# Fitting a nanobody to a TraR/DksA family regulator

How does a binder grip a surface that mixes opposite charges with oily side chains? This site, on a TraR/DksA family transcriptional regulator from Roseateles, sets arginine-rich helices beside loops bearing acids and cysteines. All structures and binding effects here are computed estimates that await experimental confirmation.

Target: MDTSTNSQLASLRQSLESRLSALQAELLAAQRARGAAQDEPEAGDTKDLADRLQHDELDEAQVHRELGAMAAIEAALRRVDDGSYGDCIDCGEPVGLARLQLLPAASRCAACQGLHESRWSRRSE

Starting nanobody (VHH): EVQLVESGGGLVQAGESLRLSCAASGSISDFESMGWYRQPPGKQREGVAAIFDNGGTHYAESVKGRFAISKANAKNTVYLQMNSLRPEDTAVYYCKVVYDDEIYWGQGTQVTVSS

Co-folded model of the target and the binder:
Amino acid sequence: MDTSTNSQLASLRQSLESRLSALQAELLAAQRARGAAQDEPEAGDTKDLADRLQHDELDEAQVHRELGAMAAIEAALRRVDDGSYGDCIDCGEPVGLARLQLLPAASRCAACQGLHESRWSRRSE
Amino acid sequence: EVQLVESGGGLVQAGESLRLSCAASGSISDFESMGWYRQPPGKQREGVAAIFDNGGTHYAESVKGRFAISKANAKNTVYLQMNSLRPEDTAVYYCKVVYDDEIYWGQGTQVTVSS
Repeated sequence: MDTSTNSQLASLRQSLESRLSALQAELLAAQRARGAAQDEPEAGDTKDLADRLQHDELDEAQVHRELGAMAAIEAALRRVDDGSYGDCIDCGEPVGLARLQLLPAASRCAACQGLHESRWSRRSE
Repeated sequence: EVQLVESGGGLVQAGESLRLSCAASGSISDFESMGWYRQPPGKQREGVAAIFDNGGTHYAESVKGRFAISKANAKNTVYLQMNSLRPEDTAVYYCKVVYDDEIYWGQGTQVTVSS
């Protein structure tokens, strides 16, 4: 492999590590915000309580998405470590640099990602 | 847990054919895809062919028209028919399966094509 490819891998690894750290910080900030929001009881009506419950539900969904994103980044870093990063896990063809620059944690090329997603909408006979 | 048993490798002359097979066993049986990679001498591992649970296939450009992947669903077995073999097809061929976005690898089988 040429030096340009190794430099691109190092840059993508750094991006993955930075995103992982950012997500960890986001989860900690969200936990502190929930604690800070309970410093003093508010005089509230039913609408205020419903807004808080709605807000808490959104926060829980966001935490779930962020934990999923962290898992994907960790899997991508494992692929960097074992030398398979950038190879589609299904077909072995390159995921593509443009795709990896937009989605550093991507494990599949666009074609295989489409095939993977279609598995749930139609089963073979 | 997944155990992959590969067979069918060997030494052949250029232009001949080989058929590789790989049986997957263990507690996992619903693989998202199955397929083959190869590692030529002194080079990085590269994808060869893949087959999805819905029957879709993908081939590396260097093997299209010469190699054919197929599977036996009831046995979780994948096959690679390799026709018109060339010396550049010499490599260790690895079976792989994908489940829950993870790759599981076989031990590899040597294919050597002499000129």

Numbering runs sequentially along each chain, without an antibody scheme. Mutations are always in the binder, and each candidate is compared with the parent sequence, the best design up to that point.

## 1. S33Q

Q: S33 in CDR1 hydrogen-bonds to target D90. Can S33Q be regarded as beneficial?

A: No, it is predicted to be highly detrimental. No reliable pose emerges, perhaps because glutamine is too long for this spot.

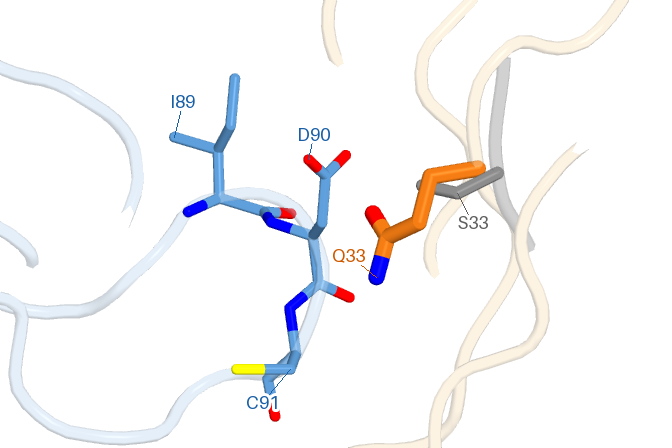
S33Q overlaid on the parent's pose near target I89, D90 and C91, with the old side chain gray, the new orange and target residues blue. Only one of the repeated predictions is pictured each time, with dashes for its possible hydrogen bonds; a bond that most other predictions lack is treated as absent in the text.

## 2. D101S

Q: D101 in CDR3 forms a salt bridge with target R108. Could you tell me whether D101S improves affinity?

A: No, predicted affinity is steady, and the parent sequence stays. Serine hydrogen-bonds to R108, suggesting that a neutral polar partner suffices.

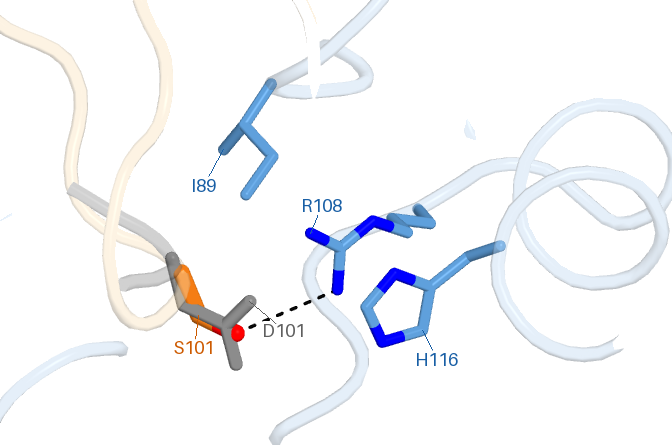
D101S with target I89, R108 and H116.

## 3. D53E, H58Y, K96R

Q: In CDR2, D53 pairs with target R119, and H58 rests against target C91 and E93. K96 in CDR3 hydrogen-bonds to the target backbone at I89 and D90. Would I regret ordering D53E, H58Y and K96R together?

A: Probably; predicted binding gets worse. The placement becomes uncertain. Each side chain grows, so crowding is plausible, but no single mutation can be blamed.

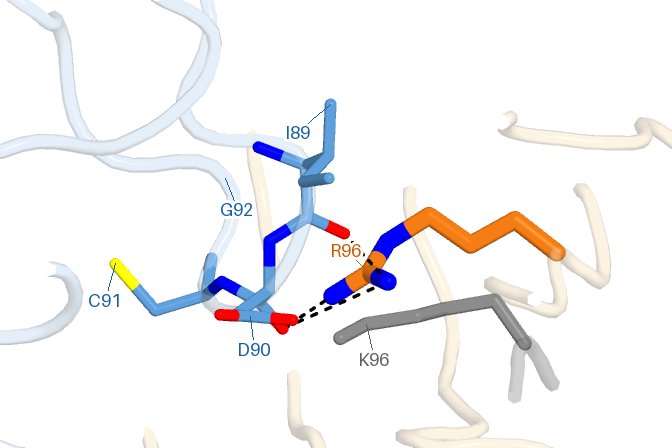
K96R with target I89, D90, C91 and G92.

## 4. F52S, N54I, D101H

Q: In CDR2, F52 lies against target D90, C112 and L115, while N54 grazes target S118. D101 pairs with target R108. Does combining F52S, N54I and D101H weaken binding, as my colleague thinks?

A: Yes, predicted binding is far weaker, with no dependable pose. Losing the phenyl ring's packing may contribute, though the mutations are not tested separately.

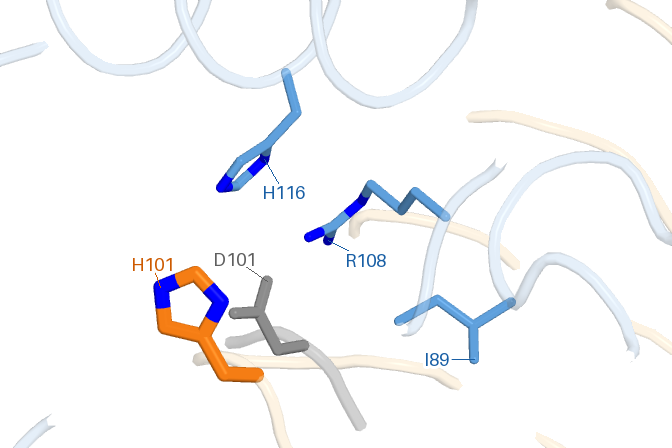
D101H with target I89, R108 and H116.

## 5. S33A, F52V, D53E

Q: S33 bonds to target D90, F52 covers target D90, C112 and L115, and D53 pairs with target R119. Are S33A, F52V and D53E beneficial together?

A: No, they are predicted to be very detrimental, and the pose is unresolved. Valine may be too short, or glutamate too long, to preserve the fit.

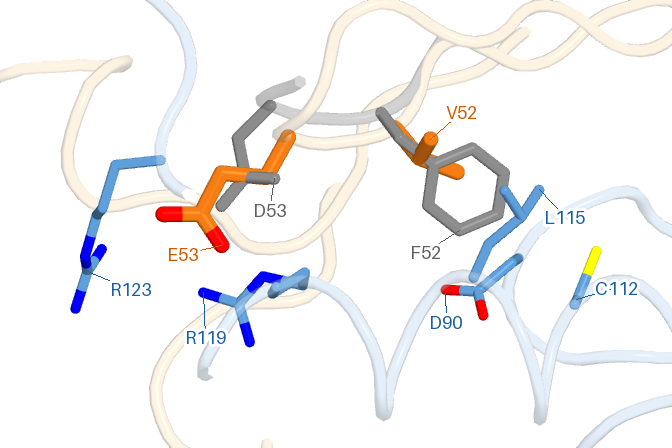
F52V and D53E overlaid on the parent's pose near target D90, C112, L115, R119 and R123.

## 6. V98S

Q: V98 in CDR3 sits against target I89. Would you tell me whether V98S improves affinity?

A: Yes, predicted affinity improves, and this becomes the parent sequence. Serine keeps the I89 contact and hydrogen-bonds to target D90, probably satisfying an acid that valine cannot. Binder E32 also gains hydrogen bonds to target H116 and W120 and a salt bridge with R119.

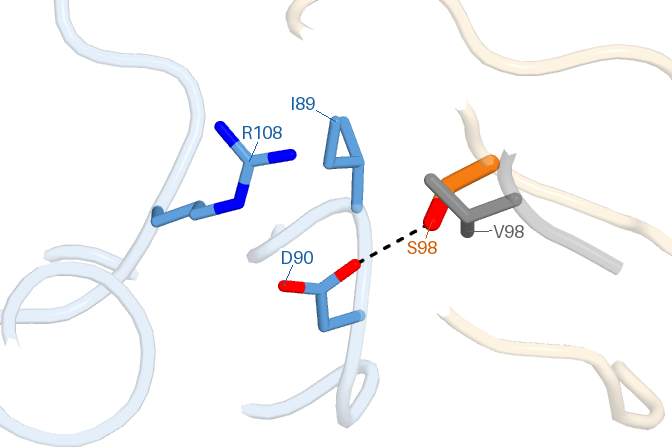
V98S with target I89, D90 and R108.

## 7. Y99R

Q: Y99 in CDR3 has no consistent target contact. Is Y99R something I'd regret ordering?

A: Probably; modelled binding worsens and the pose is uncertain. The contacts do not explain this, though added positive charge may suit an arginine-rich site poorly.

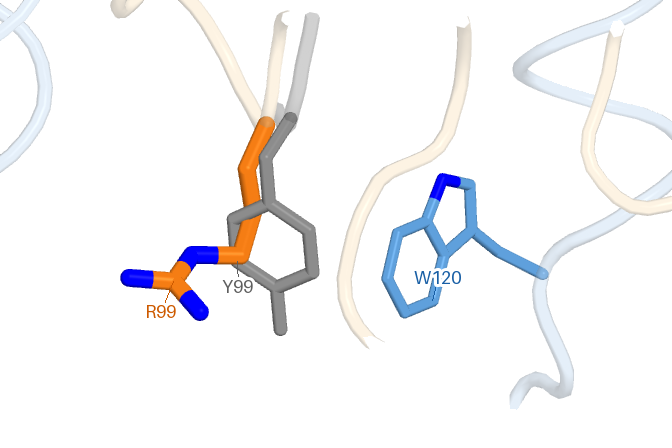
Y99R with target W120.

## 8. A50K, D100T, D101Q

Q: A50 in CDR2 brushes target D90 and C91. In CDR3, D100's backbone bonds to target R108, while D101 engages target R79, S107 and R108. Is my colleague right that A50K with D100T and D101Q binds more poorly?

A: Yes, far more poorly by prediction, with no trustworthy placement. Lysine may not fit, and removing both acids may reduce attraction to the target's arginines.

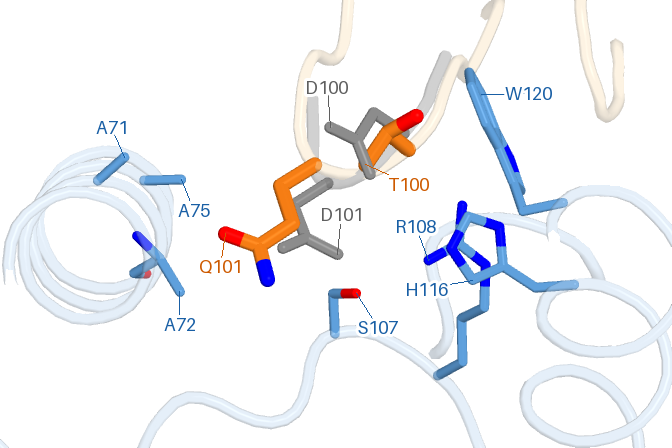
D100T and D101Q overlaid on the parent's pose near target S107, R108, H116 and W120.

## 9. E32D, F52H

Q: E32 in CDR1 forms salt bridges with target R108 and R119 and hydrogen-bonds to H116 and W120. F52 contacts target D90 and C112. Can E32D with F52H be regarded as beneficial?

A: Yes, the predicted benefit is large, and both carry forward. D32 keeps the salt bridges and the W120 bond, despite lying near the like-charged target D90. H52 meets target D90, C112 and L115. Binder S33 switches to D90's backbone, and framework Y37 now bonds to target D87. Smaller side chains may seat the binder better, but the credit cannot be divided.

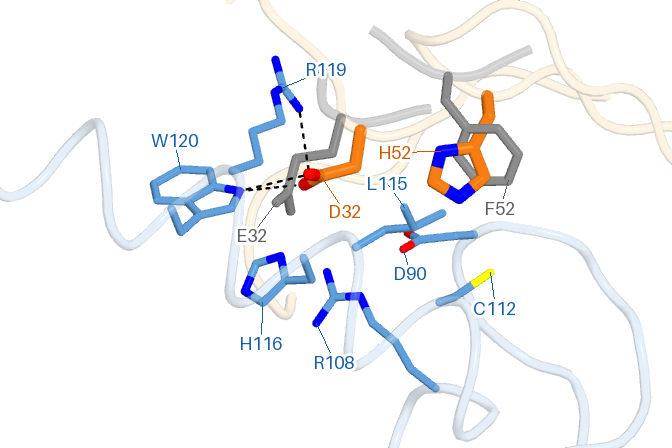
E32D and F52H with target D90, R108, C112, L115, R119 and W120.

## 10. D32N, S33Y

Q: D32 pairs with target R108 and R119, and S33 bonds to target D90's backbone. May I ask whether D32N with S33Y improves affinity?

A: No, predicted affinity drops sharply, leaving no credible pose. Asparagine gives up the charge and tyrosine adds bulk; either could be responsible.

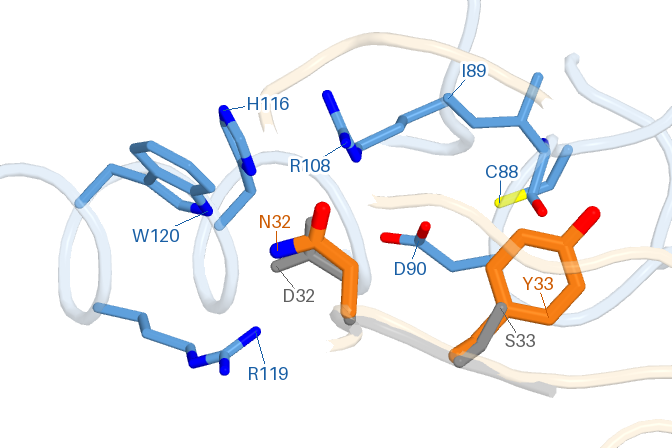
D32N and S33Y overlaid on the parent's pose near target D90, R108 and R119.

## 11. S33A

Q: S33 nestles against target D90 and bonds to its backbone. Would I regret ordering S33A?

A: Not really; predicted binding is unchanged, and serine stays. Alanine still touches D90, whose backbone now bonds to binder K96. Small size seems to matter more here than the hydroxyl.

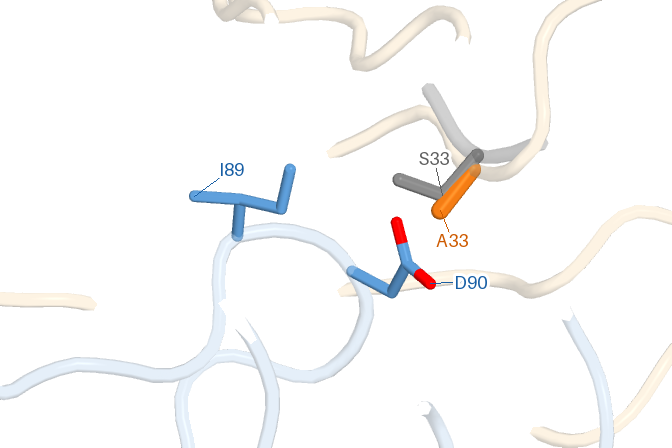
S33A with target I89 and D90.

## 12. H52L, D53N, D100H

Q: H52 contacts target D90, C112 and L115, and D53 pairs with target R119. D100 meets target H116 and W120 and, through its backbone, R108. Do H52L, D53N and D100H together weaken binding, as my colleague believes?

A: No, predicted binding is stronger, making this the parent sequence. L52 lies against D90 and C91, N53 touches R119 without a salt bridge, and H100 keeps the R108 and W120 contacts. Binder S33 and H58 gain hydrogen bonds to target I89's backbone and E93, respectively. A better overall fit may outweigh the lost charges.

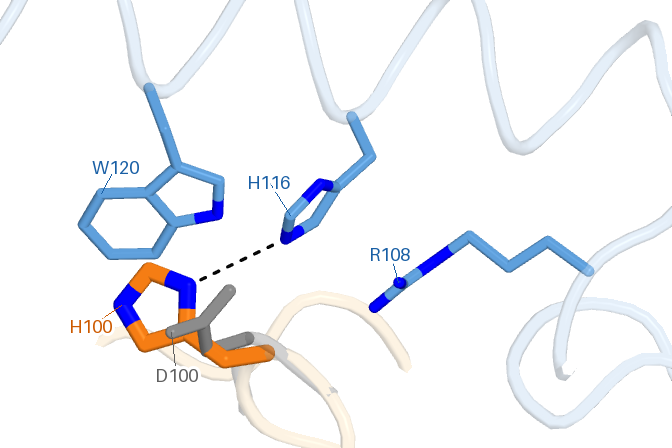
D100H with target R108, H116 and W120.

## 13. I103P

Q: I103 in CDR3 leans on target R79 and I89. Is I103P beneficial for engaging the target?

A: No, it is predicted to be severely detrimental. Proline keeps only I89, and binder F31, S33 and Y37 lose contacts too, suggesting that its rigid ring shifts the whole fit.

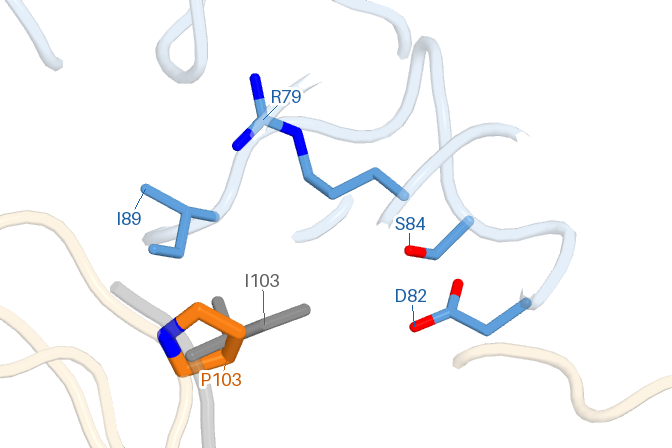
I103P with target R79, D82, S84 and I89.

## 14. D32R

Q: D32 bridges target R108 and R119 and bonds to W120. I'd be obliged to know whether D32R improves affinity.

A: No, predicted affinity falls steeply. Arginine touches target H116 but brings positive charge beside R108 and R119, probably repelling them. The backbone bonds from binder D30 and F31 to R119 also disappear.

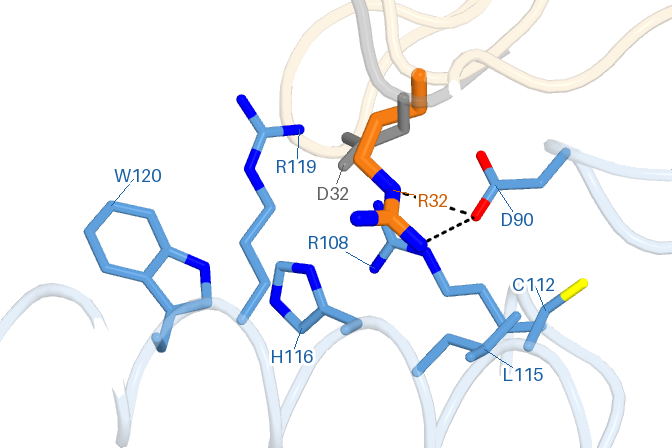
D32R with target D90, R108, H116, R119 and W120.

## 15. D32T, A50P

Q: D32 pairs with target R108 and R119, and A50 rests on target C91. Is D32T with A50P an order I'd regret?

A: Probably; predicted binding is much worse, with no convincing pose. Threonine cannot form salt bridges, and proline may additionally distort the backbone.

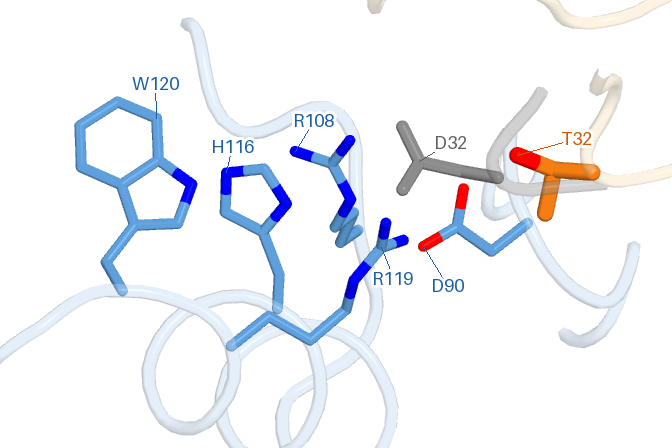
D32T with target D90, R108, R119 and W120.

## 16. D30G, L52K

Q: D30 in CDR1 pairs with target R123, touches W120 and bonds through its backbone to R119. L52 contacts target D90 and C91. Is it true that D30G with L52K binds more poorly?

A: Yes, predicted binding is far poorer. Glycine merely skims W120, and lysine touches C91 without pairing with D90. The lost salt bridge and reduced packing may both matter.

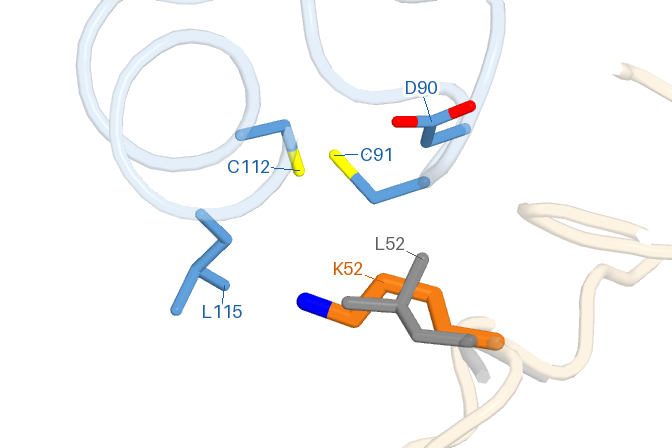
L52K with target D90, C91, C112 and L115.

## 17. D32S

Q: D32 engages target R108, R119 and W120 while sitting near the acidic D90. Can D32S be considered beneficial?

A: No, it is predicted to be detrimental. Serine hardly reaches D90, R108 or R119, and binder Y99 loses its packing against W120. The salt bridges appear worth more than any relief from repulsion by D90.

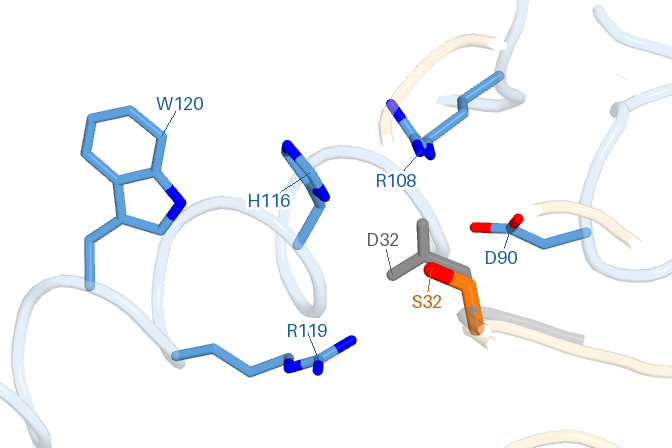
D32S with target D90, R108, R119 and W120.

## 18. D32N, L52I, S98T

Q: D32 pairs with target R108 and R119, L52 meets target D90 and C91, and S98 contacts target I89 and D90. Could you say whether D32N, L52I and S98T together improve affinity?

A: No, predicted affinity drops greatly. I52 and T98 keep their predecessors' contacts, while N32 bonds to target H116 and W120 but forms no salt bridges. Lost charge is the likeliest cause, although added branching at 52 and 98 may contribute.

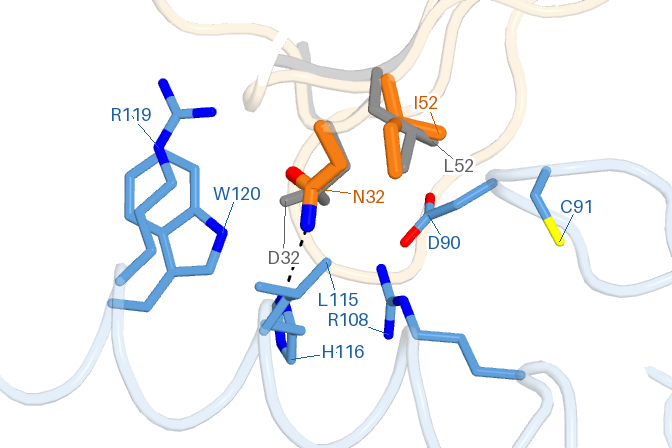
D32N and L52I with target D90, C91, R108, H116, R119 and W120.

## 19. N53Y, H58N, Y99W

Q: N53 touches target R119, H58 contacts target C91 and E93, and Y99 now rests on target W120. Would I regret ordering N53Y, H58N and Y99W together?

A: Not really; predicted binding is about the same, so the parent sequence stays. Y53 still meets R119, N58 bonds to E93 and C91's backbone, and W99 only grazes W120. These positions may be tolerant, or their effects may cancel.

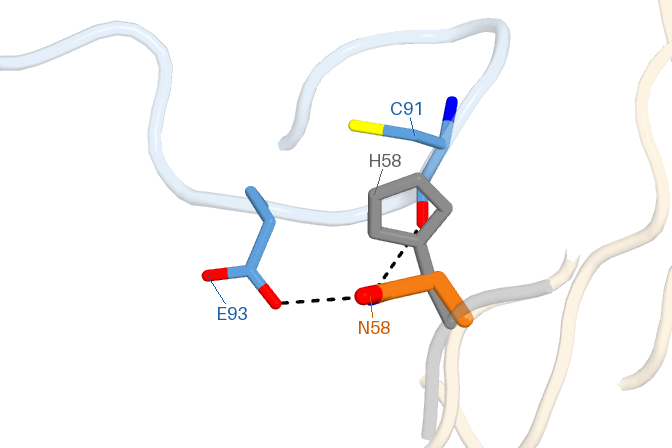
H58N with target C91 and E93.

## What this target wants

The best design is candidate 12, which differs from the start by E32D, F52L, D53N, V98S and D100H. Its modelled interface is confident, and it is predicted to bind far better.

Final sequence: EVQLVESGGGLVQAGESLRLSCAASGSISDFDSMGWYRQPPGKQREGVAAILNNGGTHYAESVKGRFAISKANAKNTVYLQMNSLRPEDTAVYYCKVSYHDEIYWGQGTQVTVSS

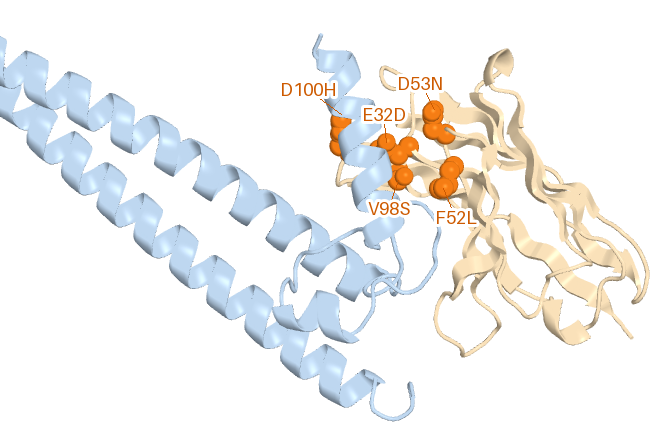
The final complex, with the target pale blue, the binder pale orange and side chains that differ from the start as orange spheres.

The predictions favor an acid at binder position 32, pairing with target R108 and R119. Binder D30, D101 and E102 meet target R123, R108 and R78, respectively, although serine can stand in at 101.

Against the target's I89–C91 loop, they favor a small residue at 33, serine at 98 to bond with D90, and isoleucine at 103 for packing. Leucine at 52 and alanine at 50 cover target C91, though both are tested only alongside other mutations.

They argue against neutral or positive residues at 32, long side chains at 33, arginine at 99 and proline at 103.